Designing a minibinder against a DinB-like protein

The starting design is a 64-residue helical minibinder that rests its second, third and fourth helices against a DinB-like domain-containing protein from an Acidobacteriota bacterium. All structures and binding effects here, however believable, are computed rather than measured.

Target: MQASACCSMEMESRMPPTKPKSASSSTKTNSEAERLAEQLRNAFDGEAWHGPALLELLSGVNAATAAAYPVPGAHSIWELVLHIVAWDDAVTRRIVLGKALQLNDAENFPAVNDQTPAAWKKTIADATKAHAQLVKTVEALPDRRLSERVPGKKYDIRFMLEGVAQHELYHAGQIAILKKAGK

Starting binder: MSKYEEIIERAKNAKSKEEQKEAFKEMRKSAKDDSISNSEFSKIFSVLFDSGFDKYMPEFLDYD

Backbone model:
Amino acid sequence: MQASACCSMEMESRMPPTKPKSASSSTKTNSEAERLAEQLRNAFDGEAWHGPALLELLSGVNAATAAAYPVPGAHSIWELVLHIVAWDDAVTRRIVLGKALQLNDAENFPAVNDQTPAAWKKTIADATKAHAQLVKTVEALPDRRLSERVPGKKYDIRFMLEGVAQHELYHAGQIAILKKAGK
Amino acid sequence: MSKYEEIIERAKNAKSKEEQKEAFKEMRKSAKDDSISNSEFSKIFSVLFDSGFDKYMPEFLDYD
Repeated sequence: MQASACCSMEMESRMPPTKPKSASSSTKTNSEAERLAEQLRNAFDGEAWHGPALLELLSGVNAATAAAYPVPGAHSIWELVLHIVAWDDAVTRRIVLGKALQLNDAENFPAVNDQTPAAWKKTIADATKAHAQLVKTVEALPDRRLSERVPGKKYDIRFMLEGVAQHELYHAGQIAILKKAGK
Repeated sequence: MSKYEEIIERAKNAKSKEEQKEAFKEMRKSAKDDSISNSEFSKIFSVLFDSGFDKYMPEFLDYD
């Protein structure tokens, strides 16, 4: 159910990224890419202006809490983390391959089949690795590629990367609420 | 030997910049033509990432 909200927002964010950025005052090859990478780090494990980063929010969440459904009709914390990982990986693939990539429903919200503490610990490690890979991929982009259209989409890489950071904060807010609802 | 098995062994054994670059190029080519799956791509990418190729990624991602 909630999967459509995430997918729809990304797919329905059709606003072309035509807003003029500050003219690049530098011929440096990746200063904008570095800024975008910093936004991704801030959302995941940095000190963000908005409040706790994703990794901090997950501190103290055990496997049982992660798997629970304290809000009827909403995703569990675990499902939201897997969803974030899936999109970090998908965005990395889009950048590296430059080809149209879609996530089907099962890829968008992977099932939580193993709910042991060991599986939860692995989920956190996987999220950390997917994030690190995406950040390093973005840091490696020359700025000229940020205006390339994402194949199959009506937006460019810059718009997609801004959206990824926003998407993670959106779900971090849901996770913060789910932690409280599971009291 | 599957295409995936060829590439991941190359990635595991890549020690020089040139060997890492060749493994990366083969991975990208094979993912683009669907010779390897998304899951297989992620495994190969992770092996290369763990080998430290990220310091060469600007060159790999600039089309040059």

The binder's F24 and F41 meet the target's helical V96, with F41 also touching R93 and L97. Binder F45 and F49 lie against target Q133, while binder D34 and D50 form salt bridges with target K99 and K129. Each trial alters the parent, meaning the best design so far.

Suppose we introduce D62N: what happens to binding? Predicted binding increases, and the change is kept. In the binder's tail, asparagine still touches target P142 but gives up aspartate's salt bridge to R144. Binder R28 and S42 gain hydrogen bonds, while Y63 loses its hold on target R145. These mixed shifts offer no clear explanation.

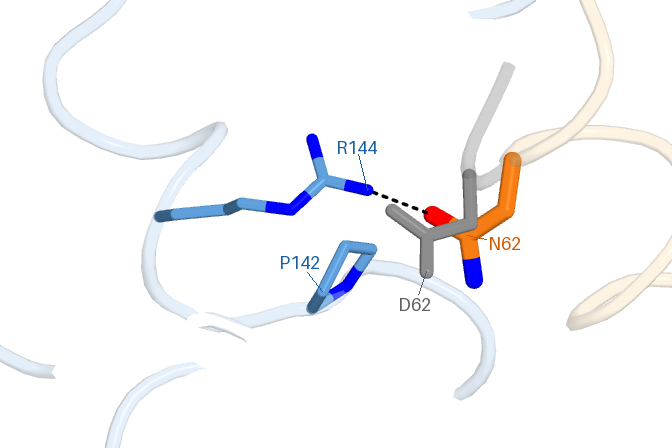
D62N near target P142 and R144, with the old side chain gray, the new one orange and target residues blue. Dashes in these pictures mark polar contacts in a single prediction; the text goes by what most predictions agree on, which may be fewer bonds.

Is F49M affinity-enhancing, affinity-reducing or affinity-neutral? It is predicted to be neutral, so the parent stays. On helix 3, methionine keeps phenylalanine's contacts with target Q133 and K136 but misses A132. A flexible hydrophobic chain apparently substitutes adequately for the ring.

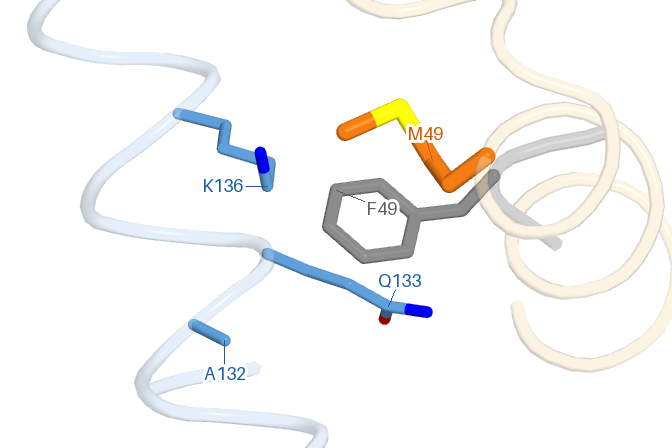
F49M beside target A132, Q133 and K136.

Would the N38Y variant bind better or worse than the parent? Worse, by prediction, and it is dropped. Asparagine on helix 3 rests against target R93. Tyrosine also reaches D89, L101 and L103 and hydrogen-bonds to the backbone of A86 and A90. Perhaps accommodating the ring costs more than those contacts repay.

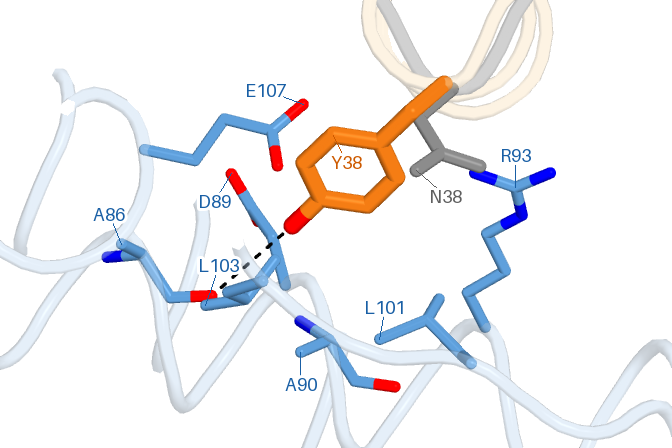
N38Y among target A86, D89, A90, R93, L101, L103 and E107.

What does Y63P do to binding? Modelled binding increases, making this the new parent. Neither residue has a lasting target contact here, so contacts cannot explain the gain. Proline restricts the backbone and may steady the tail.

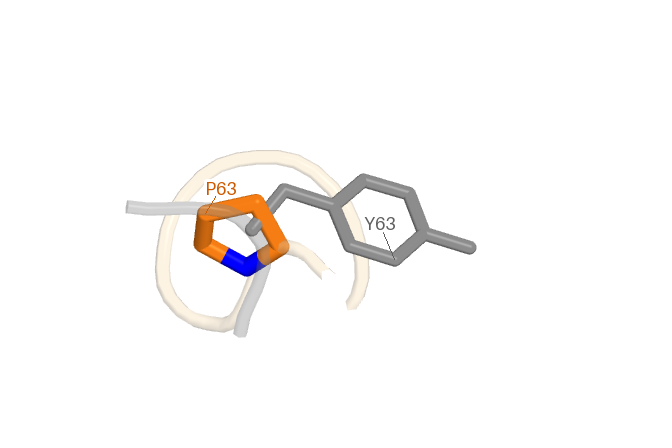
Y63P, with no target residue near enough to draw.

How would you classify S46Y? It is computed to reduce affinity and is set aside. Serine on helix 3 hydrogen-bonds to target K129, whereas tyrosine leans on K129 and Q133 and bonds to D89. A small polar group may fit better beside the lysine.

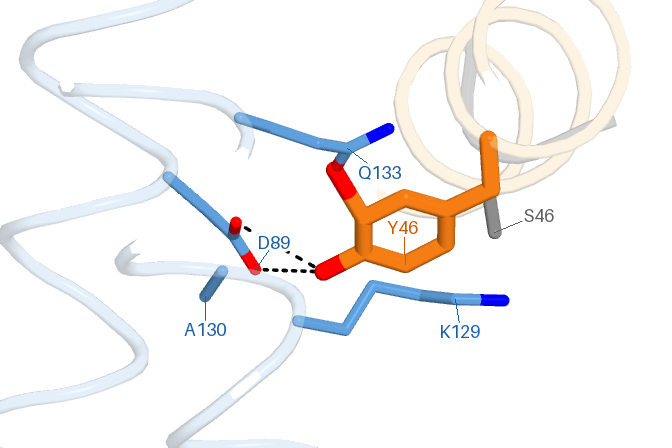
S46Y with target D89, K129, A130 and Q133.

Does K17Y+S42N+F49M bind better or worse than the parent? Neither: the prediction is about the same, and the parent stands. Binder position 17, on helix 2, stays clear of the target. On helix 3, N42 preserves serine's hydrogen bond to target R93 and adds contact with D89, while M49 again misses A132. Binder N62 loses hydrogen bonds to target A140 and R145, so gains and losses may cancel.

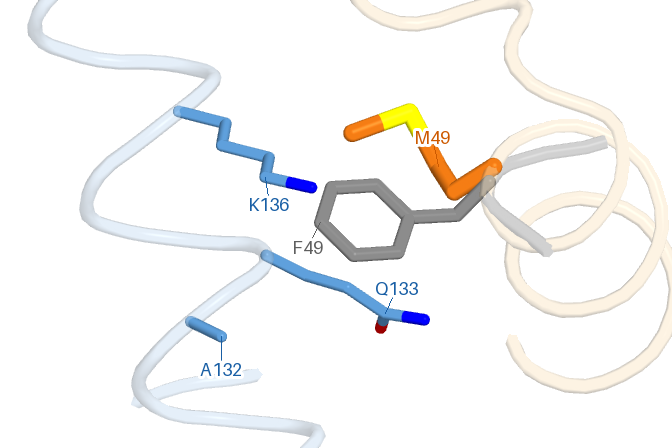
F49M against target A132, Q133 and K136.

If we make R28Y+F49L+L61Y, how does binding respond? Predicted binding falls sharply, and none is kept. On helix 2, Y28 still touches target L97 but lacks arginine's hydrogen bond to the V96 backbone. Binder L49 misses target A132. On helix 4, Y61 leaves target V96 for T137, A140 and L141. Weaker coverage of V96 could matter, but no single change can be blamed.

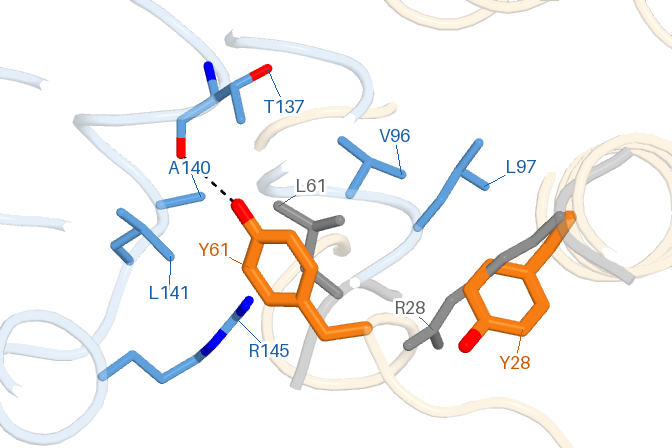
L61Y and R28Y with target V96, L97, T137, A140, L141 and R145.

Does K32L enhance affinity, reduce it or leave it alone? The predicted effect is neutral, so lysine stays. Both side chains touch target L97 from helix 2, and leucine adds K99. Lysine's hydrocarbon stem probably supplies enough packing already.

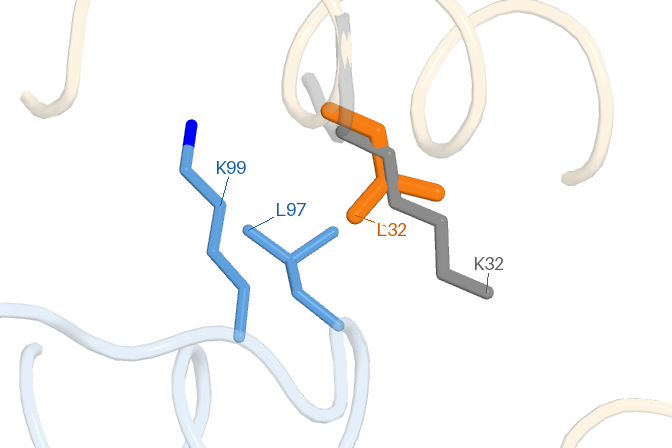
K32L next to target L97 and K99.

Would S30A+A31G+S42N bind better or worse than the parent? Better, in the model, and all three carry forward. On helix 2, position 30 makes no steady target contact either way, and G31 gives up alanine's packing on target L97 while retaining the backbone hydrogen bond to K99. Binder N42 again adds target D89 to its R93 contact. That may help, but it also appeared in a neutral combination, so the credit belongs to the set.

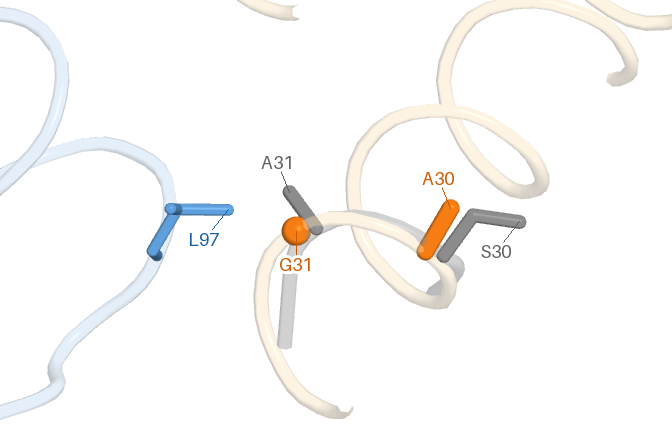
A31G and S30A near target L97.

What happens with K32L+F41W+F45P? Predicted binding decreases greatly, and the variant is discarded. It has no reliably modelled position on the target, so its contacts are unknown. In the parent, F41 covers target R93, V96 and L97, and F45 meets T92 and Q133. K32L alone was neutral, which casts suspicion on the helix 3 changes, especially since proline tends to disrupt helices.

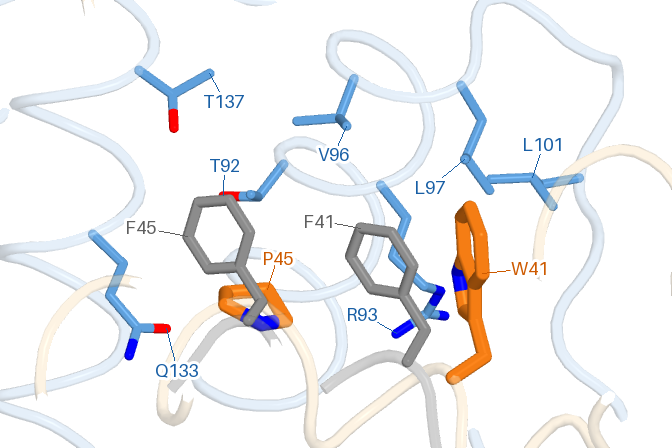
F41W and F45P laid onto the parent's pose, with target T92, R93, V96, L97, L101, Q133 and T137.

Which category fits R28E+F41W+D50W? It is affinity-reducing by prediction, and the parent remains. Binder E28 and W41 keep their predecessors' target partners. On helix 3, W50 trades the salt bridge with target K129 for packing on K129 and A132 and a hydrogen bond to Q133. Binder S46 also lets go of K129. Losing these polar partners of the lysine is a plausible cause, though it is not isolated.

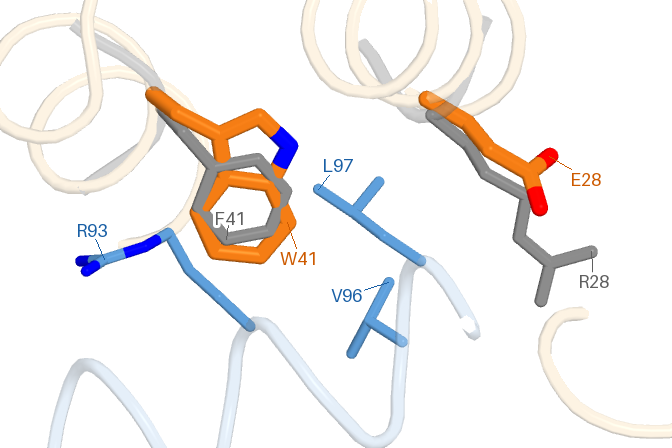
F41W and R28E beside target R93, V96 and L97.

Is D34G+N42S+F49I a better or worse binder than the parent? Worse: expected binding drops, and it goes no further. Glycine removes the binder loop's salt bridge to target K99. Binder S42 loses target D89 and R93, instead making a backbone hydrogen bond with Q133, and I49 retains only K136. Any of these losses could contribute.

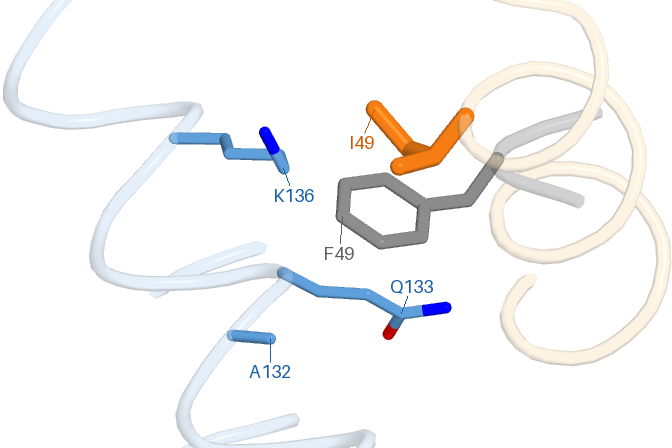
F49I with target A132, Q133 and K136.

How does binding respond to F24Q? It decreases steeply in the prediction, so phenylalanine stays. The ring on helix 2 rests on target V96, while glutamine finds no stable partner, and binder F60 moves in against the valine. A polar amide probably suits this hydrophobic spot poorly, and the ring may support the binder's own fold too.

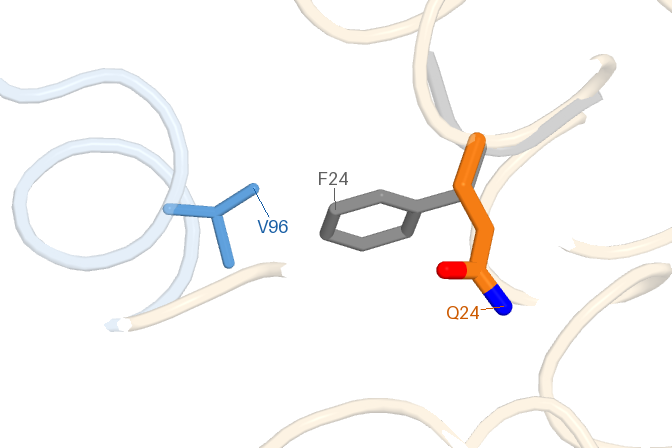
F24Q near target V96.

How should F41M+D54P+L61A be classified? It is predicted to be strongly affinity-reducing and is not adopted. No dependable bound arrangement emerges. The parent's L61 meets target I95, V96 and L141, and its D54 touches K136. Shrinking L61, removing the F41 ring and placing proline in helix 4 could each undermine the interface.

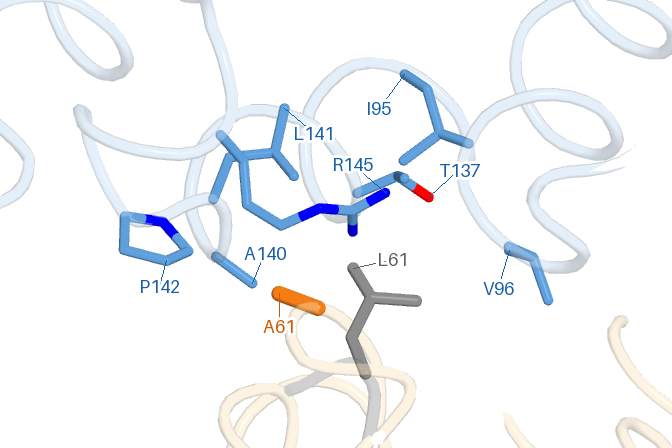
L61A with target I95, V96, T137, A140, L141, P142 and R145.

Would D34E+S46Y+N62A bind better or worse than the parent? Far worse, as computed, so the parent is retained. Binder E34 preserves the salt bridge to target K99, but Y46 again forfeits the hydrogen bond to K129. Binder A62 loses asparagine's packing on target P142 and its hydrogen bonds to R145 and the A140 backbone. S46Y was already unfavorable alone, and releasing the tail may deepen the loss.

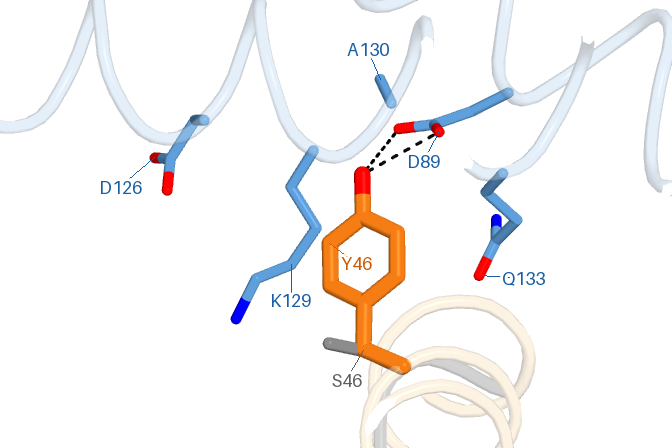
S46Y among target D89, D126, K129, A130 and Q133.

The best design overall carries S30A+A31G+S42N+D62N+Y63P and is predicted to bind far better than the start, with a confidently modelled interface.

Final binder: MSKYEEIIERAKNAKSKEEQKEAFKEMRKAGKDDSISNSEFNKIFSVLFDSGFDKYMPEFLNPD

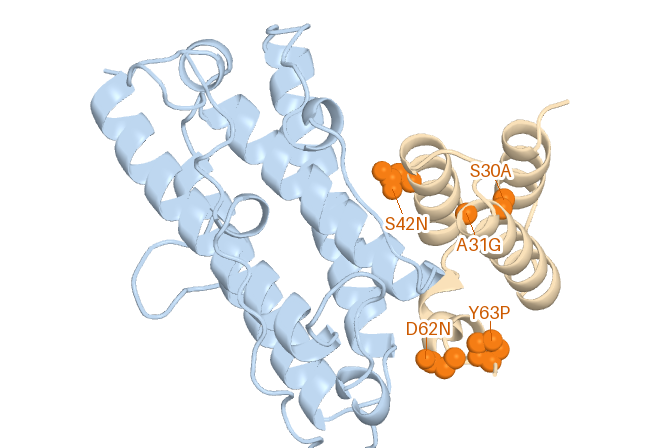
The final complex, with the target pale blue, the binder pale orange and side chains that differ from the start as orange spheres.

The predictions favor hydrophobic cover for the target's V96 and its neighbors, supplied by binder F24, F41 and L61, with the clearest evidence for F24. Binder F45 and F49 pack around target Q133, and methionine also serves at 49. Around these, the favored design uses compact polar side chains: binder N38 and N42 for target R93, S46 and D50 for K129, D34 for K99, and N62, followed by proline, for A140 and R145.

The predictions argue against glutamine at binder position 24 and tyrosine at 38 or 46, even though those tyrosines touch more of the target. On the weaker evidence of combined changes, they also discourage prolines in helices 3 and 4, replacing L61, and removing the acidic partners of the target's K99 and K129.